Engineer: The target is a DUF1330 domain-containing protein from Gammaproteobacteria: MNKKGYLLAELTITDPSVFYEDYMTKVKPILKKFEAKFLVATDSPEVIEGERVVPRVIFLEFSSVEKAREFYYSPEYEDIIDFRFKSSSAHLYILDGLPG

The starting antibody Fv, numbered sequentially along each chain, is: VH: QVQLVQSGAEVKKPGASVKVSCKAFGYTFILHSMHWVRQAPGQGLEWVGWIIPYNGRTRYAQKFQGRVTMTRDTSISTAYMELSRLRSDDTAVYYCARSGNGLRPYFLSWGQGTMVTVSS VL: DIQMTQSPSSVSASVGDRVTIACQASQYASNLLNWYQQRPGKAPQLLIYAASNLQSGVPSRFSGSGSGTDFTLTINSLQPEDFATYYCQQYYKDPYTFGGGTKLEIK

The predicted pose of the binder on its target:
Amino acid sequence: MNKKGYLLAELTITDPSVFYEDYMTKVKPILKKFEAKFLVATDSPEVIEGERVVPRVIFLEFSSVEKAREFYYSPEYEDIIDFRFKSSSAHLYILDGLPG
Amino acid sequence: QVQLVQSGAEVKKPGASVKVSCKAFGYTFILHSMHWVRQAPGQGLEWVGWIIPYNGRTRYAQKFQGRVTMTRDTSISTAYMELSRLRSDDTAVYYCARSGNGLRPYFLSWGQGTMVTVSS
Amino acid sequence: DIQMTQSPSSVSASVGDRVTIACQASQYASNLLNWYQQRPGKAPQLLIYAASNLQSGVPSRFSGSGSGTDFTLTINSLQPEDFATYYCQQYYKDPYTFGGGTKLEIK
């Protein structure tokens, strides 16, 4: 069974300086270490139905759901996650992919 | 419904150790950090530390470094806090508190508290 | 470590009053501040997170404001169940420290 894992993030950036200069610069190498693949990164998702405003969407693929969890709870990410908390509000989901 | 159930009250002598348990119900145990907070009688709240049950990583307030050990058993959804070399000023109610989703450090659910009394 | 200073340490008020409780951080804490209510003999309960967001199930008479170092909890039209101790807590930087508490007593 070759099921992928996914991380979907819906973000509102409240401090762009901290988010892009501190968080993004540090999280990108960590994502690369965990072999995350960006499937979507957009500041303008098209909302077709629903009233919730979602200004930024990030969609990542990992080799498994366990790898996605390993990233989120890793020492490397734990050391820098506070930069995301300081600079944005978010909903993050880890999703189990269908067999493929 | 989320519930954190702690072990019962303990009376200890100075120099002893105590281990408090916190059994979790109603959520995915490994996906939330578990914090420990204490409250001496008539006093305010004091953060002791946290454990990430997913991998067992811990962080302790400097005041407790070297005397506290936090562990967990994921097979029974239980977190533990052990405090050694007890002193009379360690007398307090000890709470476990579940974080928000993931690593977000606000305490959504609290255990009922465990009174630890240290007296000669 | 970030020190949290609450004022006043106690306040006496009547049902129906408006009460304001202040919390000051020794260092910049953004809006990463929580408020908890603790009734006697009970564990604390989260009221407000991120300085101003009401936790689910918390009455609208509670509100929070502030950013940086100065934060405020306001309770409009006090009810009998609001007589408790209130704690702020910063979560900008561990250790996640609490204020000393404000005891709200019935006049």
């Amino acid at each position: 069974m070759n099921k992928k894992g996914y991380l979907l993030a819906e973000l509102t950036i409240t401090d762009p300086s901290v988010f892009y200069e501190d968080y993004m610069t540090k999280v990108k190498p960590i994502l690369k270490k965990f072999e995350a693949k960006f499937l979507v990164a957009t500041d303008s998702p098209e909302v077709i139905e629903g009233e919730r405003v979602v200004p930024r969407v990030i969609f990542l693929e990992f080799s498994s759901v366990e790898k996605a969890r390993e990233f989120y709870y890793s020492p490397e990410y734990e050391d820098i996650i506070d930069f995301r908390f300081k600079s944005s509000s978010a909903h993050l989901y880890i999703l189990d992919g269908l067999p493929g | 419904q989320v519930q954190l159930v702690q072990s019962g009250a303990e009376v200890k002598k100075p120099g002893a150790s105590v281990k408090v348990s916190c059994k979790a119900f109603g959520y995915t145990f490994i996906l939330h950090s578990m914090h420990w907070v204490r409250q001496a009688p008539g006093q305010g709240l004091e953060w002791v530390g946290w454990i990430i049950p997913y991998n067992g990583r811990t962080r302790y307030a400097q005041k407790f470094q070297g005397r506290v050990t936090m562990t967990r058993d994921t097979s029974i959804s239980t977190a533990y806090m052990e405090l050694s070399r007890l002193r009379s000023d360690d007398t307090a109610v000890y709470y476990c508190a579940r974080s928000g989703n993931g690593l977000r450090p606000y305490f959504l659910s609290w255990g009922q508290g465990t009174m630890v009394t240290v007296s000669s | 470590d970030i020190q949290m200073t609450q004022s006043p340490s106690s306040v006496s008020a009547s049902v129906g009053d408006r009460v304001t409780i202040a919390c000051q951080a020794s260092q910049y804490a953004s809006n990463l501040l929580n408020w908890y209510q603790q009734r006697p003999g009970k564990a604390p309960q989260l009221l407000i997170y991120a300085a101003s967001n009401l936790q689910s199930g918390v009455p609208s008479r509670f509100s929070g404001s502030g950013s940086g170092t100065d934060f405020t909890l306001t309770i409009n039209s006090l009810q009998p169940e609001d007589f408790a101790t209130y704690y702020c807590q910063q979560y900008y930087k561990d250790p996640y420290t609490f204020g000393g508490g404000t005891k709200l007593e019935i006049k």

Analyst: Every structure and binding outcome here is a prediction from a modelled interface, not a measurement.

Engineer: What does the first trial give, with VH L103P + VL Y92D in CDR-H3 and CDR-L3?

Analyst: The model makes it far less likely to bind. Originally, VH L103 nestles against target Y72, Y73, E78 and I81, its backbone hydrogen-bonding to Y72, while VL Y92 meets target K86. The mutant has no reliable pose, so neither mutation can be singled out. The starting Fv remains the working design.

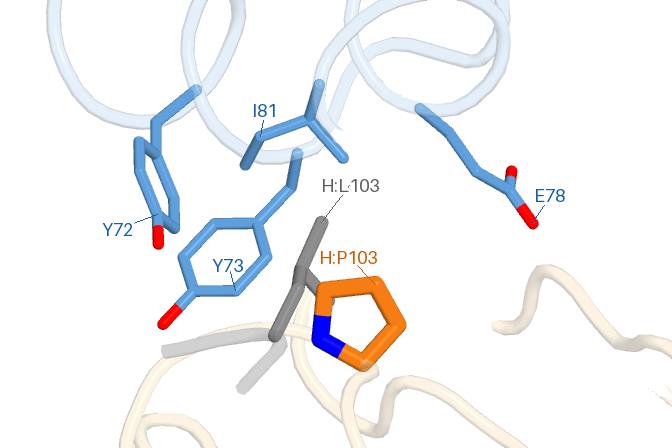
VH L103P beside target Y72, Y73, E78 and I81, with the old side chain gray, the new one orange and target residues blue. Throughout, dashed lines are the polar contacts of just the one model drawn; the text goes by what most predictions agree on, which may be fewer bonds.

Engineer: What about VL D94K, in CDR-L3?

Analyst: Binding is more likely, by the model, and this becomes the working design. The aspartate has no steady contact, whereas lysine forms salt bridges with target E78 and D82. Replacing a negative charge with a positive one probably suits this acidic stretch of helix.

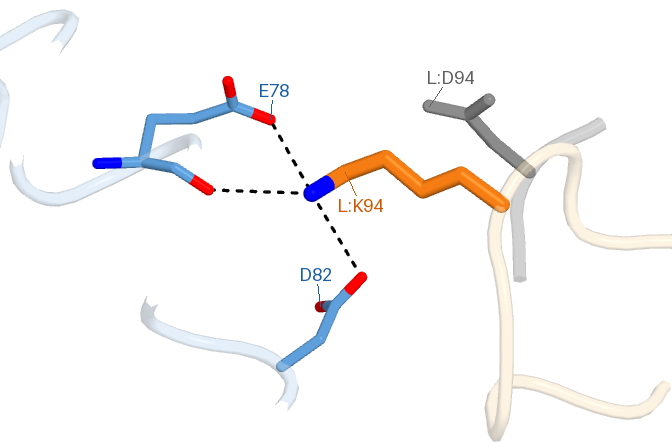
VL D94K with target E78 and D82.

Engineer: And VL N31H + VL L32P, in CDR-L1?

Analyst: The pair raises the predicted likelihood of binding, so both are kept. VL H31 reaches target T14, where asparagine has no lasting partner, and proline shifts the packing at VL 32 from target F85 to K86. VH P105 now covers target F85, and VL S30 and Y92 gain hydrogen bonds to target K86. The loops may settle better, though the credit can't be divided.

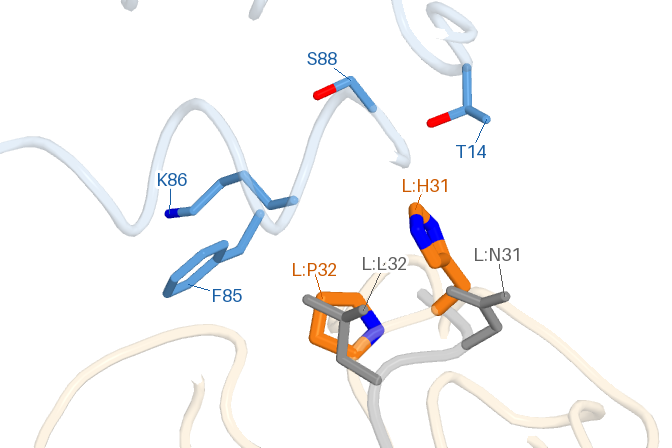
VL N31H + VL L32P with target T14, F85, K86 and S88.

Engineer: How does VL H31N + VL K94E compare?

Analyst: It is less likely to bind in the model, and is dropped. Reverting VL 31 loses target T14. Glutamate at VL 94 replaces the salt bridges with like charge beside target E78 and D82, and VL Y96 loses its hydrogen bond to that aspartate. Repulsion plausibly contributes.

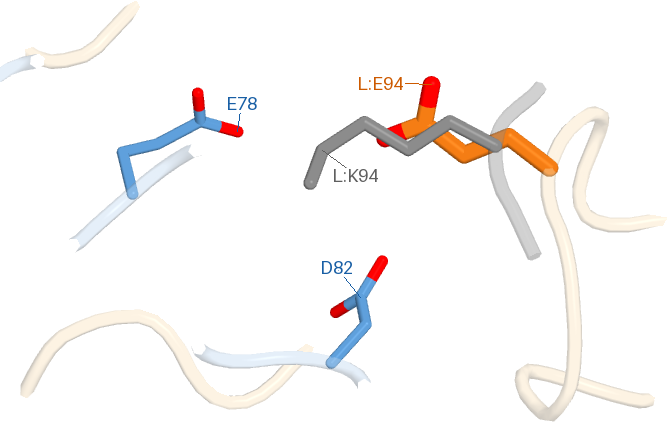
VL K94E with target E78 and D82.

Engineer: What happens with VH L103P + VH R104Q, both in CDR-H3?

Analyst: Predicted binding becomes far less likely. The leucine's contacts and the arginine's packing against target F85 give way to a complex the model can't place with confidence. Proline restricts the backbone and lacks an amide hydrogen, which may explain why both trials containing VH L103P fare badly.

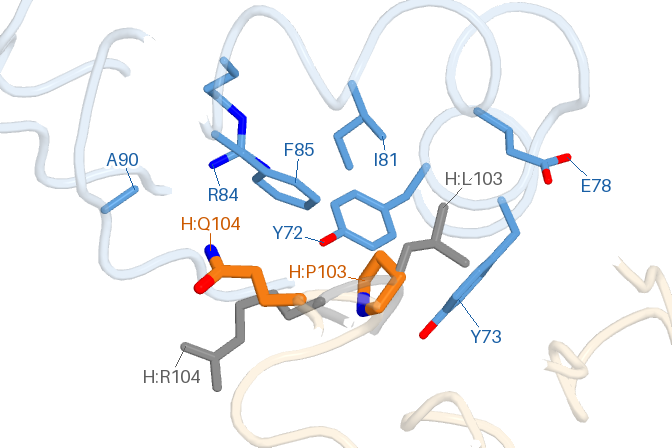
VH L103P + VH R104Q among target residues including Y72, Y73, I81 and F85.

Engineer: And VH L31Y, in CDR-H1?

Analyst: By the model, it is about as likely to bind, so leucine stays. Tyrosine preserves the packing and backbone hydrogen bond with target Y73, and also touches and hydrogen-bonds to target R69. The contacts don't explain why those additions bring no gain.

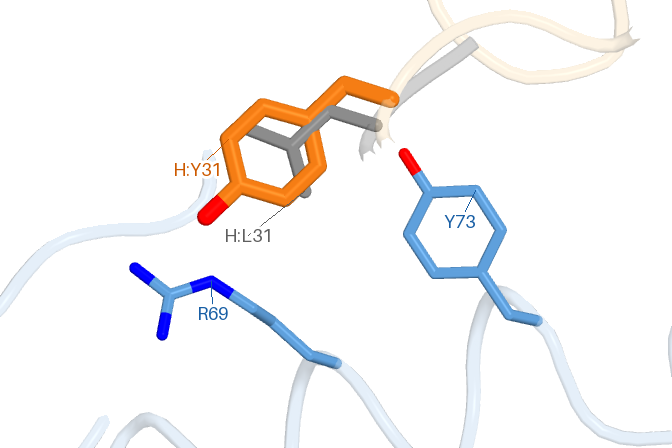
VH L31Y with target R69 and Y73.

Engineer: What of VH L31D + VL S30G, in CDR-H1 and CDR-L1?

Analyst: That design is predicted less likely to bind and is set aside. Aspartate only grazes target Y73, losing leucine's packing and backbone hydrogen bond, while glycine gives up serine's bond to the target K86 backbone. New contacts from VL K94 and Y96 don't compensate. The target's Y73 ring may prefer a hydrophobic neighbour, though either mutation could be responsible.

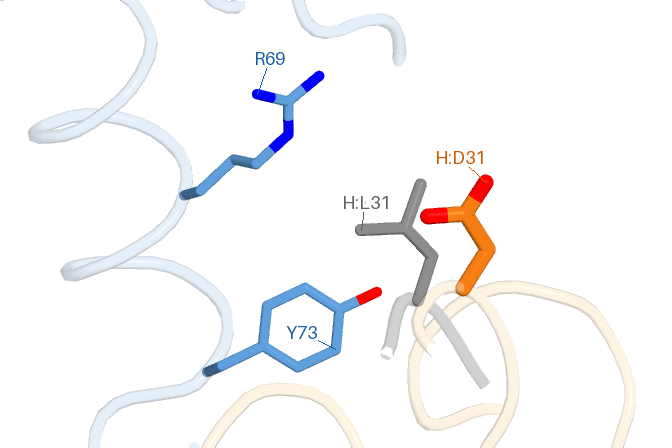
VH L31D with target R69 and Y73.

Engineer: How does VH G102D fare, in CDR-H3?

Analyst: On its own, it makes binding far less likely in the model. Glycine just brushes target Y72 and Y73, and with aspartate no dependable pose emerges. There may be no room for a charged side chain, or the loop may need glycine's backbone freedom. Glycine stays.

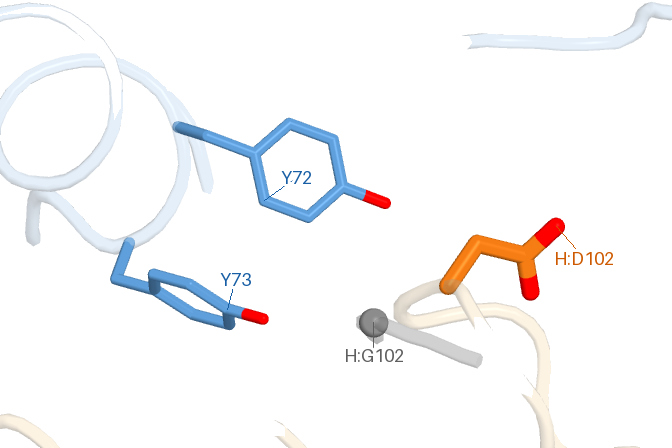
VH G102D with target Y72 and Y73.

Engineer: What about VH W50Y + VL K94H, in CDR-H2 and CDR-L3?

Analyst: The predicted chance of binding hardly moves, and neither is adopted. Tyrosine trades tryptophan's packing against target E78 for a hydrogen bond. Histidine loses lysine's salt bridges and scarcely reaches target D82, and hydrogen bonds from VL S30, Y92 and Y96 disappear. The contacts don't account for the even result, which suggests those salt bridges aren't indispensable.

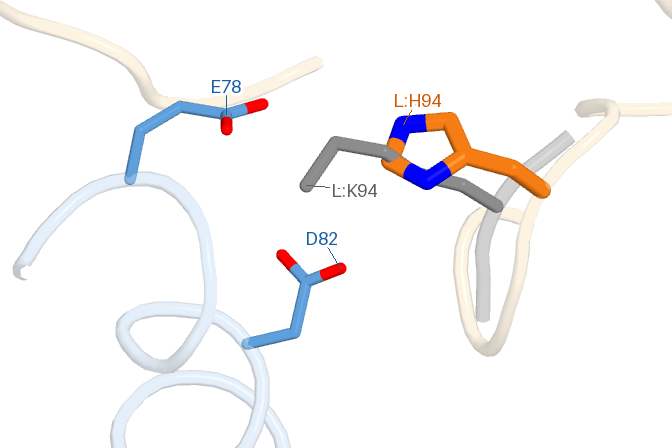
VL K94H with target E78 and D82.

Engineer: And VH Y54E + VL H31W, in CDR-H2 and CDR-L1?

Analyst: The model finds this far less likely to bind and gives no trustworthy pose. In the working design, which stands, VH Y54 lies against target R69, E70 and Y73, and VL H31 against target T14. Glutamate removes an aromatic surface and might repel target E70, while tryptophan might crowd its site.

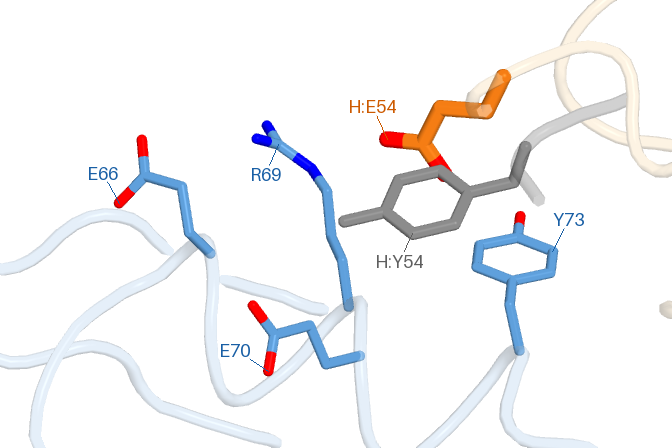
VH Y54E with target E66, R69, E70 and Y73.

Engineer: What does VH L103R + VL S30Y do?

Analyst: It leaves the Fv far less likely to bind, by the model, and is discarded. Leucine's packing and serine's bond to target K86 are at stake, but the new placement is too uncertain to read. Arginine's charge may be unwelcome among target Y72, Y73 and I81, and the bulkier tyrosine could also interfere.

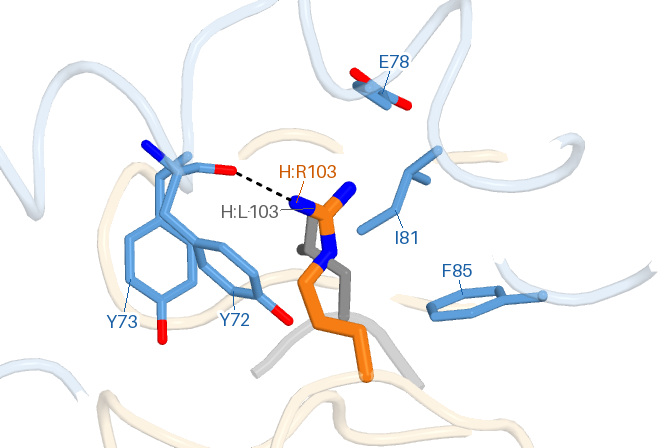
VH L103R with target Y72, Y73, E78, I81 and F85.

Engineer: How about VH R57H, in CDR-H2?

Analyst: This one is predicted more likely to bind and joins the working design. At this stage, arginine only rests against target P75. Histidine keeps that contact and adds packing and a hydrogen bond with target E78, which VH R59 now also leans on. The compact ring seems to fit this helix surface better.

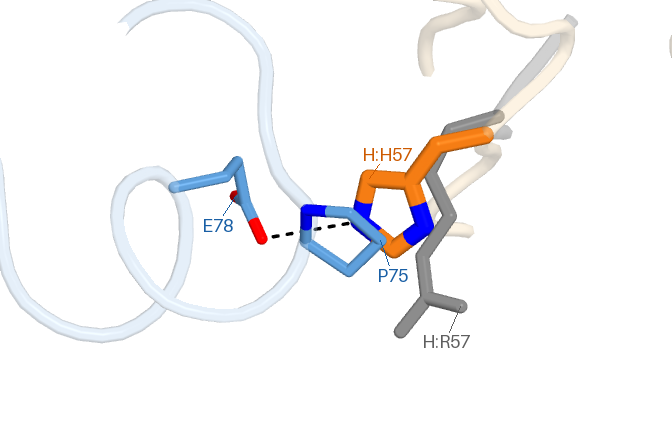
VH R57H with target P75 and E78.

Engineer: And VH R104Q + VL Y92S, in CDR-H3 and CDR-L3?

Analyst: Together they make binding more likely in the model, and both carry forward. Locally, contacts thin out: glutamine only skims target Y72 and F85, where arginine packs against F85, and serine still touches target K86 but lacks tyrosine's backbone hydrogen bond. VH L103 also leaves target E78.

However, VH W50 gains a hydrogen bond to target E78, VL H31 gains one to the target S88 backbone, and VL S30 packs against target K86. Smaller side chains may let their neighbours settle closer. Since VH R104Q is tolerated here, VH L103P looks the likelier culprit in their earlier pairing.

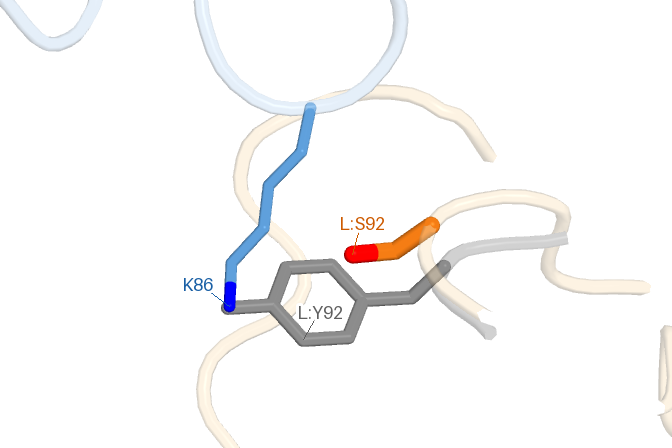
VL Y92S with target K86.

Engineer: What comes of VH W50Y + VL Y96K, in CDR-H2 and CDR-L3?

Analyst: Modelled binding is about equally likely, so the working design holds. Tyrosine at VH 50 matches tryptophan's packing and hydrogen bond with target E78. Lysine at VL 96 loses the tyrosine's hold on target D82, while VL H31 moves from target S88 to F85 and K86. Such rearrangements may offset the loss.

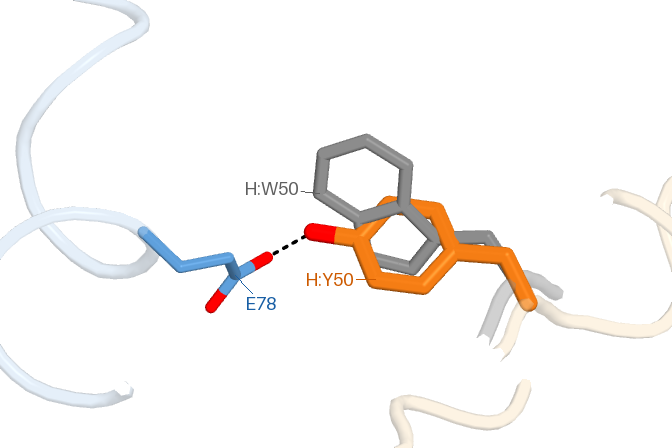
VH W50Y with target E78.

Engineer: And VH L108K, in CDR-H3?

Analyst: The model sees no real change in the likelihood of binding, and leucine is retained. Neither residue makes steady contact with the target, which probably explains the tolerance.

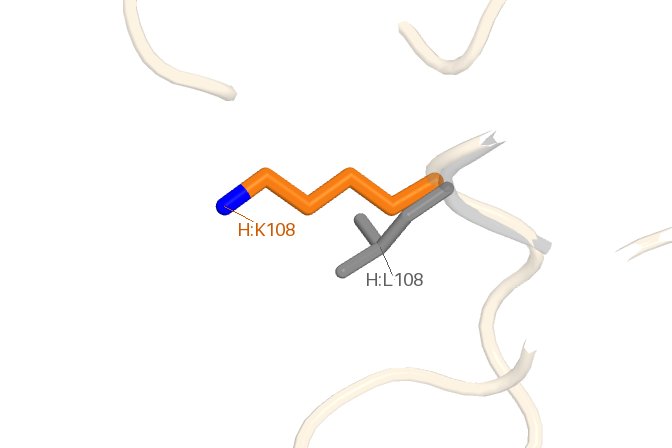
VH L108K, with no target residue near enough to draw.

Engineer: How does VH L103M + VL K94S turn out?

Analyst: Binding is less likely, according to the model, so neither is kept. Methionine preserves leucine's contacts and adds target E78. Serine keeps a backbone hydrogen bond to target D82 but loses lysine's salt bridges and packing there and at E78. Hydrogen bonds from VL 94 and VH W50 to target E78 also go. That points toward VL K94S, although the trial doesn't isolate it.

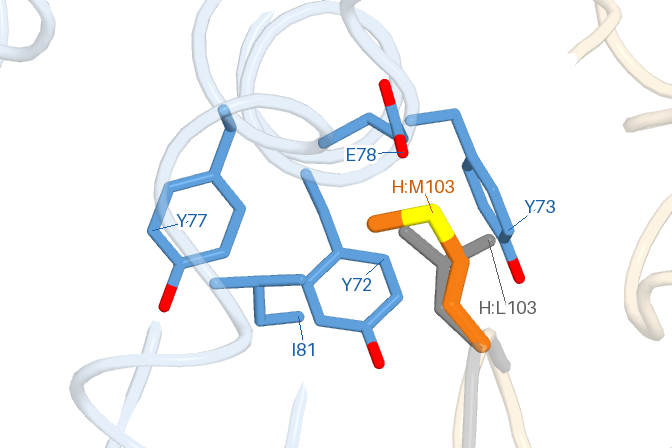
VH L103M with target Y72, Y73, Y77, E78 and I81.

Engineer: What about VH N55D + VL Y96V, in CDR-H2 and CDR-L3?

Analyst: The predicted likelihood of binding falls, and both are dropped. Aspartate loses asparagine's hydrogen bond to the target Y73 backbone and only brushes Y73, S74 and P75. Valine loses target D82, and VH W50 and H57 stop hydrogen-bonding to target E78. Because losing VL Y96 is tolerated in another pairing, aspartate's inability to donate a side-chain hydrogen bond may matter more.

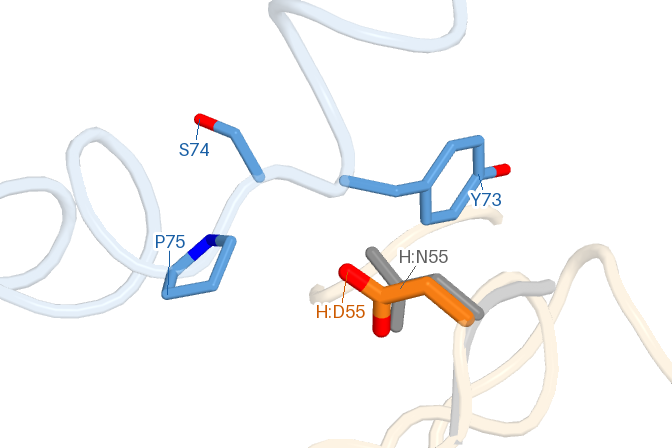
VH N55D with target Y73, S74 and P75.

Engineer: Which design comes out best overall?

Analyst: The one carrying VH R57H + VH R104Q + VL N31H + VL L32P + VL Y92S + VL D94K, which the model makes far more likely to bind than the start, with a confidently predicted interface: VH: QVQLVQSGAEVKKPGASVKVSCKAFGYTFILHSMHWVRQAPGQGLEWVGWIIPYNGHTRYAQKFQGRVTMTRDTSISTAYMELSRLRSDDTAVYYCARSGNGLQPYFLSWGQGTMVTVSS VL: DIQMTQSPSSVSASVGDRVTIACQASQYASHPLNWYQQRPGKAPQLLIYAASNLQSGVPSRFSGSGSGTDFTLTINSLQPEDFATYYCQQYSKKPYTFGGGTKLEIK

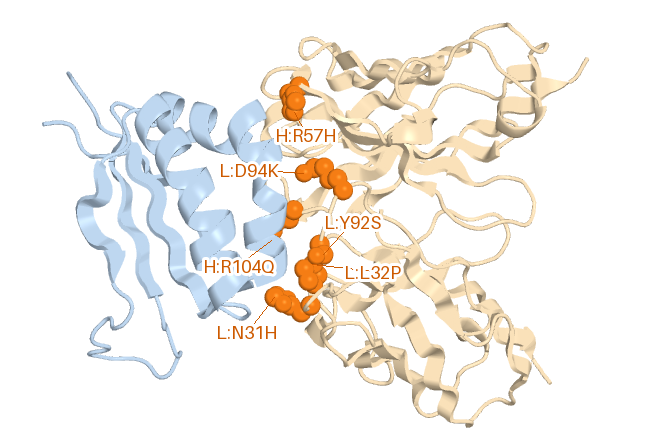
The whole final complex, with the target pale blue, the binder pale orange and side chains that differ from the start as orange spheres.

Engineer: So what does this target want from a binder?

Analyst: Around target Y72 and Y73, the predictions favor hydrophobic or aromatic side chains at VH 31, 52, 54 and 103, glycine at VH 102, and a hydrogen-bond donor at VH 55.

At the target's acidic E78, D79 and D82, they favor positive charges and donors: lysine at VL 94, histidine at VH 57, and tryptophan or tyrosine at VH 50, alongside the unvaried VH R59. Only VL K94 and VH H57 show gains in isolation.

Near target T14, F85, K86 and S88, they favor VL H31 with VL P32, and VL S92 with VH Q104, each supported as a pair.

They argue against aspartate at VH 102 and acids at VL 94. Less certainly, since the evidence comes from paired mutations, they also disfavor acids at VH 31, 54 and 55, and proline or arginine at VH 103.